This site on the B3/B4 tRNA-binding domain-containing protein from Lactobacillales posed a mixed chemical problem. Much of it consisted of loops rich in arginine and lysine, whose flexible, charged side chains are readily solvated by water, yet hydrophobic side chains and exposed backbone groups lay among them. The starting binder was an 89-residue helical minibinder. All structures and effects on binding described here were computed, and none was measured.

Target sequence: MELVVEERLKELGVSLAYTVVEFTNRAYSEAIWESLLNPLIAKIEAEDTIEMIKDNEKMIATKKAYRALGKDPARFRPSSDSLWRRVIQKKGLYQINDLVDVNNYFSLLYKLPFGSYDLAKIGDEITLTVGEAGESYAGIGKKAVNIENLLVLKDAEGPFGSPTSDSTRGMIGEETTQAILIGYVFNEMDVAGMQQEIKAAVEKYLQDCKVIQQAVI

Starting binder sequence: ESIFFYYMDLYQEAETEEEMKEVRREFARELRRHIAAGEADAELAAKTLARLEALDEATGGNISADQFMDVLEDASVQQYPDHHGYILQ

Here is the predicted structure of the unmutated complex.
């Protein structure tokens, strides 16, 4: 896999931390939920408030990048904001599958947007760029998602994902055996430590897991 | 298609504060229609409308974009739980 961050996004301080895995996906893992998600959800429900989202440095940096590109983060929320709000409001998270559940765990833990994609469904050369006027992709529910001014991942076939909303192309399913997990980083932090935690978690909790590649770009 | 996704798209495409207010008003009217008609989503529509009315009272009619997006996202998740893993990724 080769990923590139477009130069103007690097100048805004945007980088990607990604992990490529081979594994066996499952619809549900008791270990992922009992060891990772449930303790984190319980901690957030006990300690966090909606007001904390506005003051969080990761959220501020993510939303500043959205506004610099001309995308309103109040109406086009980063997925990290949506996840954290839902848990604060005691609504829990839905069980999806092993890889997506791990993705959402790290997004919730680090307060960064994460996206996961099936490598069989996307190209091996990916660019983080900005959606152009008139561009869209098919979202959940089959409606076109307007990606103008939105951070997007593109391959040779076009845009397929963003930190706000994914397309149906590249979706993780129960049949997925090779995937990329992408974290969007908008400010300075211990990215190497995060990548080590991601590696340890996927090796421990994903069935038959082999980490093929990790990088920060 | 879900009225929650439909009004989310309209809200996201609104260009002015007045257009955003109109989307909220139209959404409230459509929720009432679904309740009165006994649509398949009538129970969820009633819960959503009650939340929206509580926000309207608490804010004196000045519901923020964050607050309205909360209403729409929560209803969407309840209606289509299988789809919502992707909104939250």
């Amino acid at each position: 896999m080769e990923l590139v961050v477009e130069e103007r996004l690097k100048e805004l301080g945007v980088s990607l931390a990604y992990t490529v895995v081979e594994f066996t996906n499952r619809a549900y893992s008791e270990a992922i939920w009992e060891s990772l998600l449930n303790p984190l959800i319980a901690k957030i429900e006990a300690e966090d408030t909606i007001e904390m989202i506005k003051d969080n440095e990761k959220m501020i940096a993510t939303k500043k990048a959205y506004r610099a590109l001309g995308k309103d983060p109040a109406r086009f929320r980063p997925s990290s904001d949506s996840l954290w709000r839902r848990v604060i409001q005691k609504k829990g998270l839905y069980q999806i599958n092993d890889l997506v559940d791990v993705n959402n765990y790290f997004s919730l833990l680090y307060k960064l947007p994460f996206g996961s994609y099936d490598l069989a469904k996307i190209g091996d050369e990916i660019t983080l760029t900005v959606g152009e006027a008139g561009e869209s992709y098919a979202g959940i529910g089959k409606k076109a998602v307007n990606i103008e001014n939105l951070l997007v991942l593109k391959d040779a076939e076009g845009p397929f994902g963003s930190p706000t909303s994914d397309s149906t192309r590249g979706m993780i399913g129960e049949e997925t055996t090779q995937a990329i997990l992408i974290g969007y980083v908008f400010n300075e932090m211990d990215v190497a430590g995060m990548q080590q935690e991601i590696k340890a978690a996927v090796e421990k909790y994903l069935q038959d897991c082999k980490v093929i590649q990790q990088a920060v770009i | 298609e879900s009225i929650f996704f439909y009004y989310m798209d309209l809200y996201q495409e609104a260009e002015t504060e007045e257009e955003m207010k109109e989307v909220r008003r139209e959404f409230a009217r459509e929720l009432r229609r679904h309740i009165a008609a006994g649509e398949a989503d009538a129970e969820l529509a009633a819960k959503t409308l009650a939340r929206l009315e509580a926000l309207d009272e608490a804010t004196g009619g000045n519901i923020s974009a964050d607050q309205f997006m909360d209403v729409l996202e929560d209803a969407s998740v309840q209606q289509y739980p299988d789809h919502h893993g992707y909104i939250l990724q």

## Step 1: Y6F, L44R, V77A and H83F

With Y6F, L44R, V77A and H83F, predicted binding stayed about level, and the starting design was retained. Binder positions 6 and 44 had no consistent target contact before or after. In helix 4, Ala77 lost the packing and backbone hydrogen bond that Val77 had made with target Tyr94, while the loop residue Phe83 lay against target Ile140 as histidine had. Opposing effects may have cancelled.

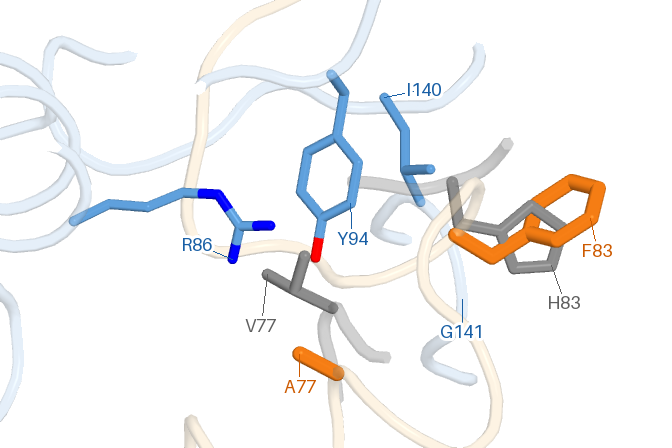
H83F and V77A near target Arg86, Tyr94, Ile140 and Gly141, with old side chains gray, new ones orange and target residues blue. Throughout, dashed lines are the polar contacts of just the one model drawn; the description keeps to bonds found in a majority of the models.

## Step 2: Q89H

Q89H, at the binder's C-terminus, scored about the same as the starting design and was not kept. The residue's backbone hydrogen bond to target Ser79 gave way to one with the backbone of target Asp166. Binder His84 also replaced Pro81 against target Tyr94, so contacts were exchanged with no apparent gain.

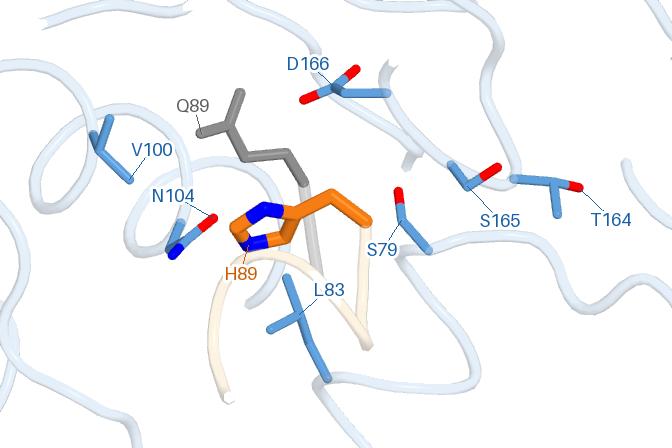
Q89H with target Ser79, Leu83, Val100, Asn104 and Asp166.

## Step 3: A14K, D70L, G85S and I87L

The combination of A14K, D70L, G85S and I87L scored far below the starting design, and the binder could no longer be placed reliably. Binder Asp70, in helix 4, had formed salt bridges with target Arg77 and Arg85 and a hydrogen bond to target Gln89, none of which a leucine side chain can make. That was a plausible cause, but Ala14 had also bonded to target Arg75 through its backbone, and the mutations could not be separated.

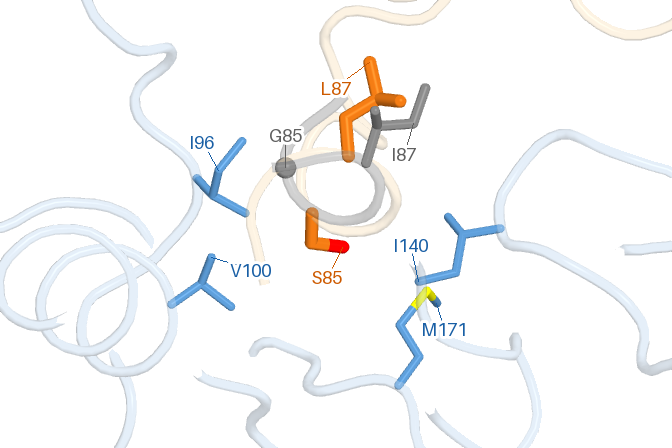
I87L and G85S near target Ile96, Val100, Ile140 and Met171.

## Step 4: Q12R

Q12R, in helix 1, made predicted binding stronger and gave the best design so far. Like glutamine, the arginine rested against target Arg75 and Phe76 and hydrogen-bonded to the Arg75 backbone. Its own backbone now bonded to Arg75 as well. Closer engagement of this loop may have outweighed the cost of another positive charge nearby.

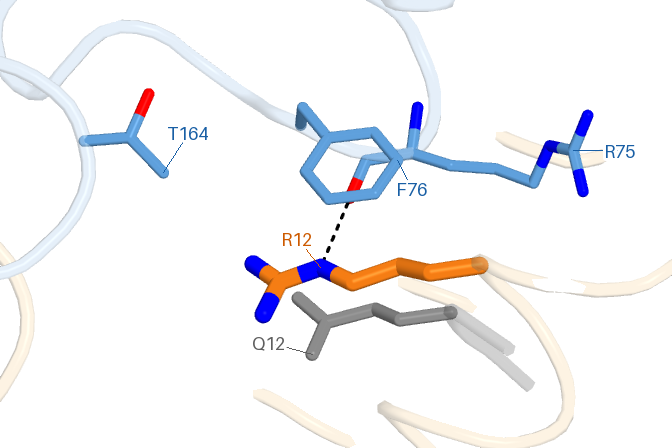
Q12R with target Arg75, Phe76 and Thr164.

## Step 5: Y11D, P81M, G85T and Y86F

Predicted binding was weaker with Y11D, P81M, G85T and Y86F, and the set was dropped. Binder Asp11 traded tyrosine's packing on target Arg75 for a salt bridge, and Met81 kept proline's contact with target Tyr94. In helix 5, Thr85 lost glycine's backbone bond to target Asn104, and Phe86 lacked the hydroxyl with which Tyr86 had by then been bonding to target Asp166. The pose shifted, and binder Arg12 lost its new backbone bond. An added salt bridge evidently did not cover these losses.

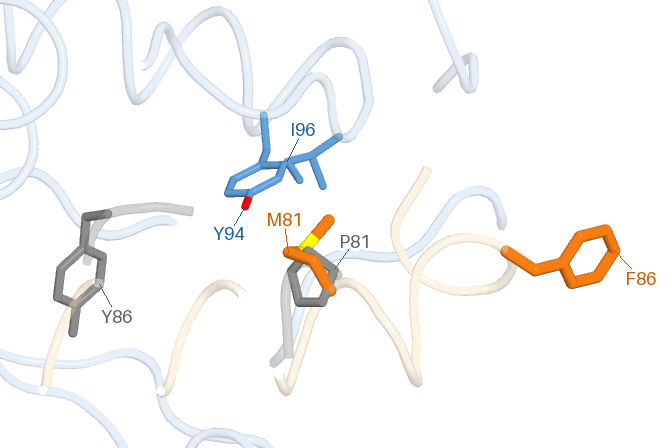
Y86F and P81M near target Tyr94 and Ile96, with the old binder superposed on the new pose.

## Step 6: Y11F

Y11F left predicted binding essentially unchanged and was not adopted. In helix 1, phenylalanine preserved both the packing against target Arg75 and the backbone hydrogen bond to it, suggesting that the tyrosine hydroxyl contributed little.

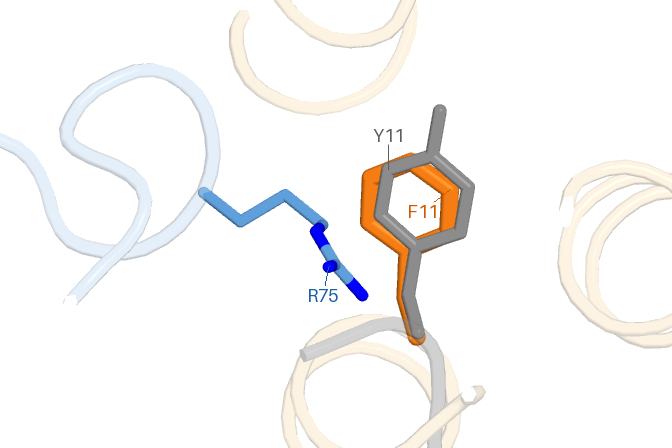
Y11F beside target Arg75.

## Step 7: Y86Q

Y86Q scored above the best design so far and replaced it. Binder Tyr86 had touched and hydrogen-bonded to target Asp166, whereas glutamine lay against target Val100 and bonded to the backbone of target Ile172. A slimmer side chain with a polar tip may have seated the C-terminal end better, since binder Gln89 gained contacts with target Gly115 and Ser116. At the other end of the binder, Glu1 came to rest on target Lys142.

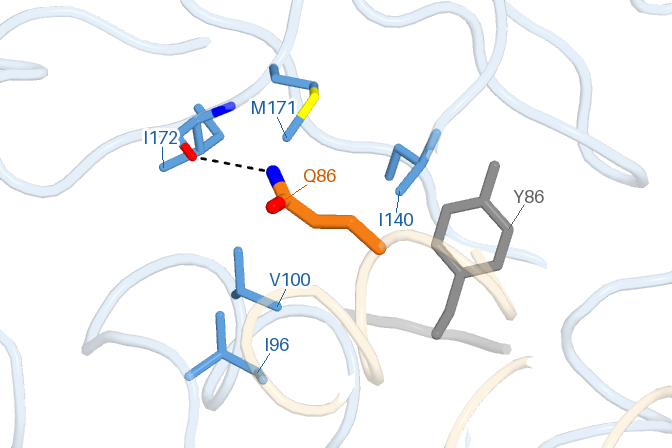
Y86Q with target Ile96, Val100, Ile140, Met171 and Ile172, the old binder superposed on the new pose.

## Step 8: Y6E, D9S, R29A and A40S

Together, Y6E, D9S, R29A and A40S strengthened predicted binding, and all were carried forward. In helix 1, Glu6 only grazed target Lys142, and Ser9 packed against that lysine in place of aspartate's salt bridge. Binder positions 29 and 40 stayed clear of the target, and binder Gln89 lost a hydrogen bond to target Asn103. The contacts did not explain the gain, although the net shift toward negative charge may have suited this basic site.

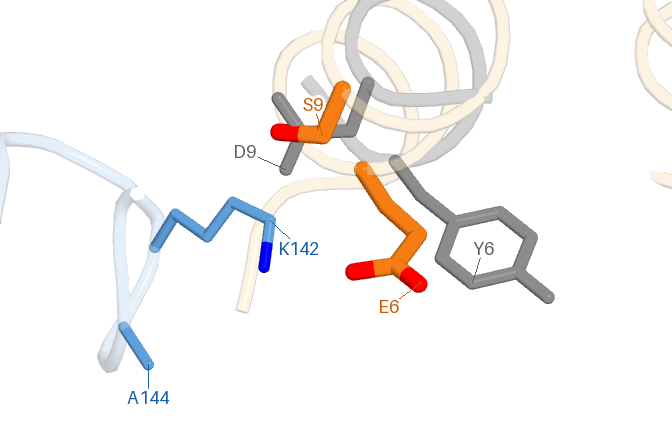
D9S and Y6E near target Lys142 and Ala144.

## Step 9: M20Q, D66E, D70A and V77I

M20Q, D66E, D70A and V77I scored far below the best design so far, leaving no trustworthy model of the complex. Binder Met20 had rested on target Arg75, and Asp66 and Asp70 had both formed salt bridges with target Arg77, while Val77 had made only marginal contact. Alanine removed one carboxylate and glutamate lengthened the reach of the other. Disturbing this acidic cluster could account for the drop, though no mutation was isolated.

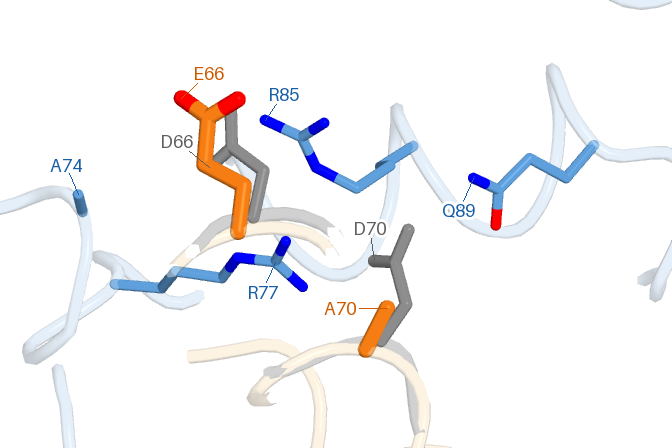
D66E and D70A, superposed on the earlier pose, near target Ala74, Arg77, Arg85 and Gln89.

## Step 10: S2Q, D66Y, M69E and H83L

With S2Q, D66Y, M69E and H83L, predicted binding was much weaker and the binder's placement was again uncertain. Each replaced a contacting residue: binder Ser2 had paired its backbone with target Gly141, Asp66 had bridged to target Arg77, Met69 had packed against target Arg75, and His83 had lain on target Ile140 and Met171. Any of these changes could have contributed.

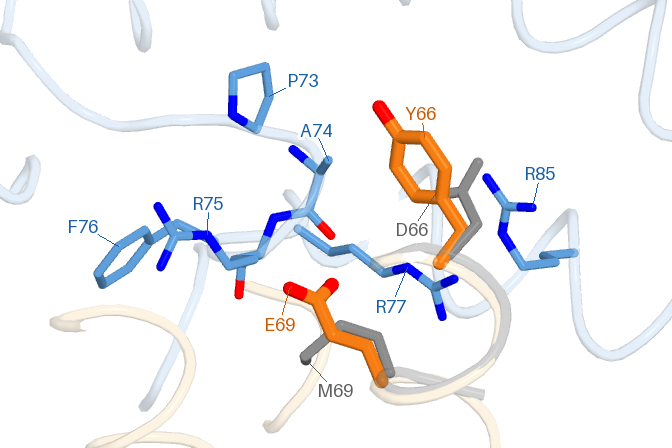
D66Y and M69E, superposed on the earlier pose, near target Pro73, Ala74, Arg75, Phe76, Arg77 and Arg85.

## Step 11: E1D, F5L, A14W and D66F

The set E1D, F5L, A14W and D66F scored well below the best design so far. The shorter binder Asp1 lost glutamate's hold on target Lys142 and Lys143, and Leu5 kept target Ile140 but no longer covered Gly141 and Lys142. Binder Trp14 retained the backbone bond to target Arg75. Phe66 spread over target Lys63, Pro73, Ala74, Arg77 and Arg85 but gave up its salt bridge and backbone bond to Arg77. This broader packing apparently could not offset the combined losses.

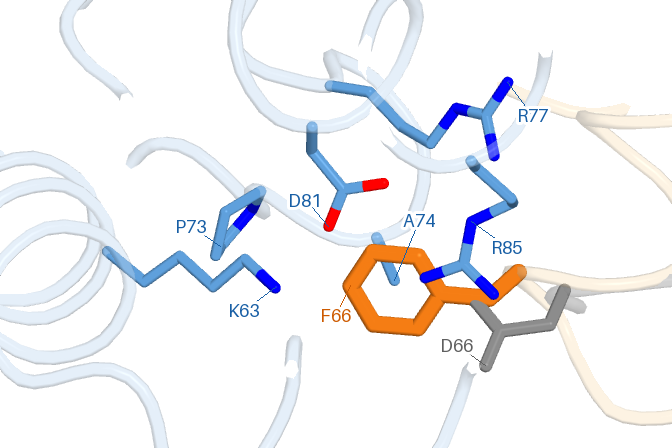
D66F among target Lys63, Pro73, Ala74, Arg77, Asp81 and Arg85.

## Step 12: M20G

M20G alone made predicted binding much weaker. Methionine had reached from helix 2 to pack against target Arg75, and glycine left nothing in its place. Backbone-mediated hydrogen bonds from binder Arg12 to target Arg75 and from binder Gln86 to target Ile172 were also lost. The methionine probably helped hold the arginine in position, and glycine may additionally have loosened the helix.

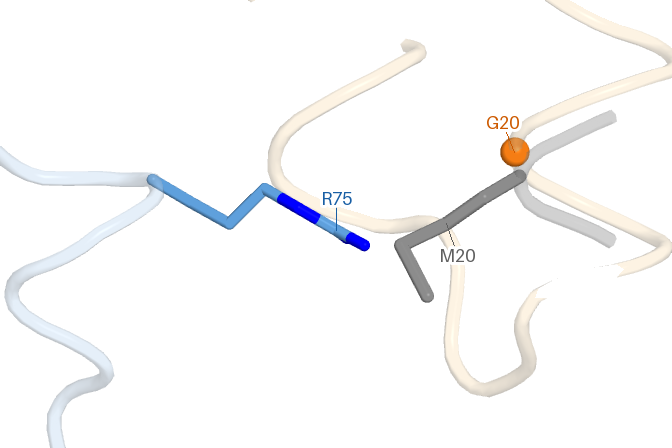
M20G beside target Arg75.

## Step 13: H83L

On its own, H83L scored below the best design so far. Leucine kept the contact with target Ile140 but lost target Met171. Binder Gln89 regained its bond to target Asn103, while Glu1 and Ser2 lost their hydrogen bonds to the target Lys143 and Gly141 backbones. Histidine may therefore have helped position the binder along that loop.

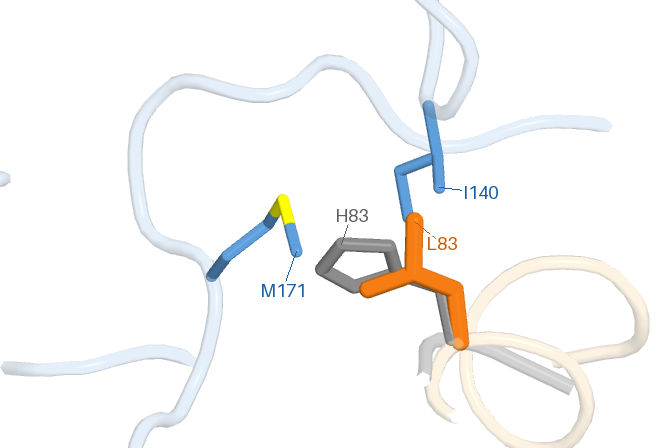
H83L with target Ile140 and Met171.

## Step 14: E39A

Predicted binding was far weaker after E39A. Neither residue at this binder loop position made a lasting target contact, yet binder Glu1 came away from target Lys142 and Lys143. An indirect effect through conformation or charge was possible, but the contacts did not reveal the cause.

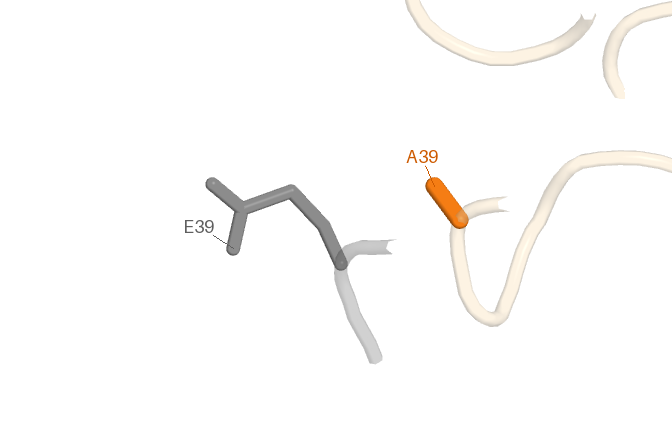
E39A, with no target residue close enough to be drawn.

## Step 15: H83F

H83F, now tried alone, scored far below the best design so far. Like leucine, phenylalanine touched target Ile140 but not Met171, and binder Glu1 lost its grip on target Lys142 and Lys143. New packing between binder Glu13 and target Asn146 did not compensate. The mutation had been tolerated in step 1, with other changes and before those Met171 and Glu1 contacts had formed, so its cost probably depended on context.

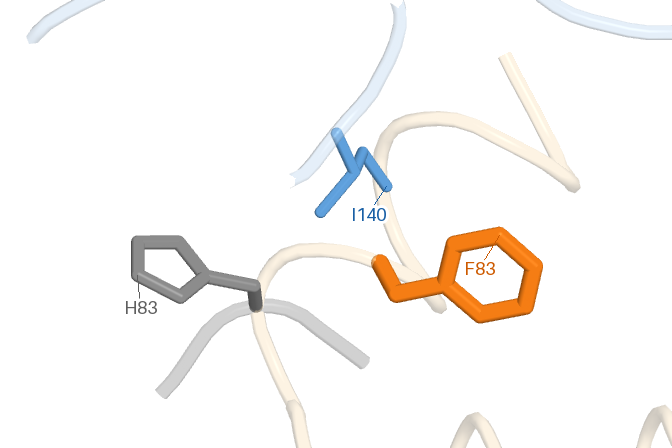
H83F beside target Ile140, with the old binder superposed on the new pose.

## Step 16: E1F

E1F weakened predicted binding and was discarded. Phenylalanine still lay against target Lys143 but lost the hydrogen bond to its backbone and the contact with target Lys142, which binder Ser9 also left. Taken with the aspartate in step 11, this suggested that both length and polarity were useful at the N-terminus.

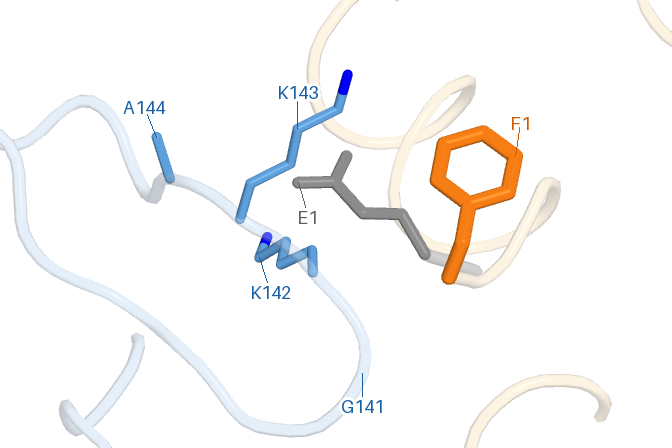
E1F near target Gly141, Lys142, Lys143 and Ala144.

## What the predictions favored

The best design overall came from step 8 and carried Y6E, D9S, Q12R, R29A, A40S and Y86Q. Its predicted binding was much stronger than that of the start, and its interface was modelled with confidence.

Final binder sequence: ESIFFEYMSLYREAETEEEMKEVRREFAAELRRHIAAGESDAELAAKTLARLEALDEATGGNISADQFMDVLEDASVQQYPDHHGQILQ

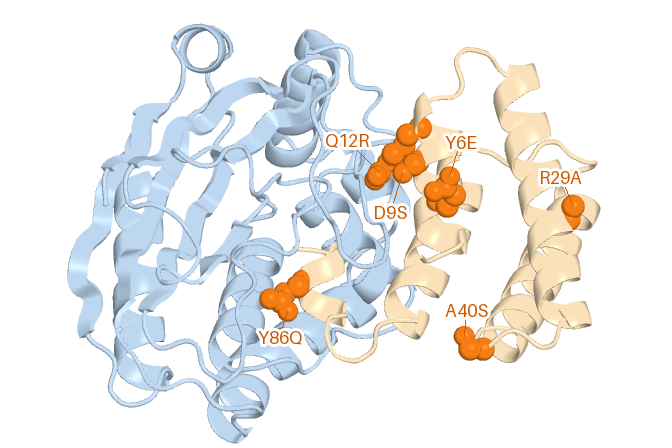
The whole final complex, with the target pale blue, the binder pale orange and side chains differing from the start as orange spheres.

The predictions favored surrounding target Arg75 with packing and backbone hydrogen bonds, using an aromatic ring at binder position 11, arginine at 12, and the methionines at 20 and 69. In helix 4, binder Asp66, Asp70 and Glu73 paired with target Arg77, and Asp74 with target Arg86 and Lys91. Every variant that altered Asp66 or Asp70 scored far lower, though always alongside other mutations.

Along the target loop from Ile140 to Lys143, the favored binder residues were a long acidic Glu1, Ser2 for backbone pairing, and the ring of Phe5. Near the C-terminus, the predictions preferred histidine at binder position 83, across target Ile140 and Met171, and glutamine at 86, reaching the target Ile172 backbone. They argued against hydrophobic replacements at binder positions 1 and 83, against removing the Met20 side chain, and against assuming that a residue outside the interface, such as Glu39, could be changed freely.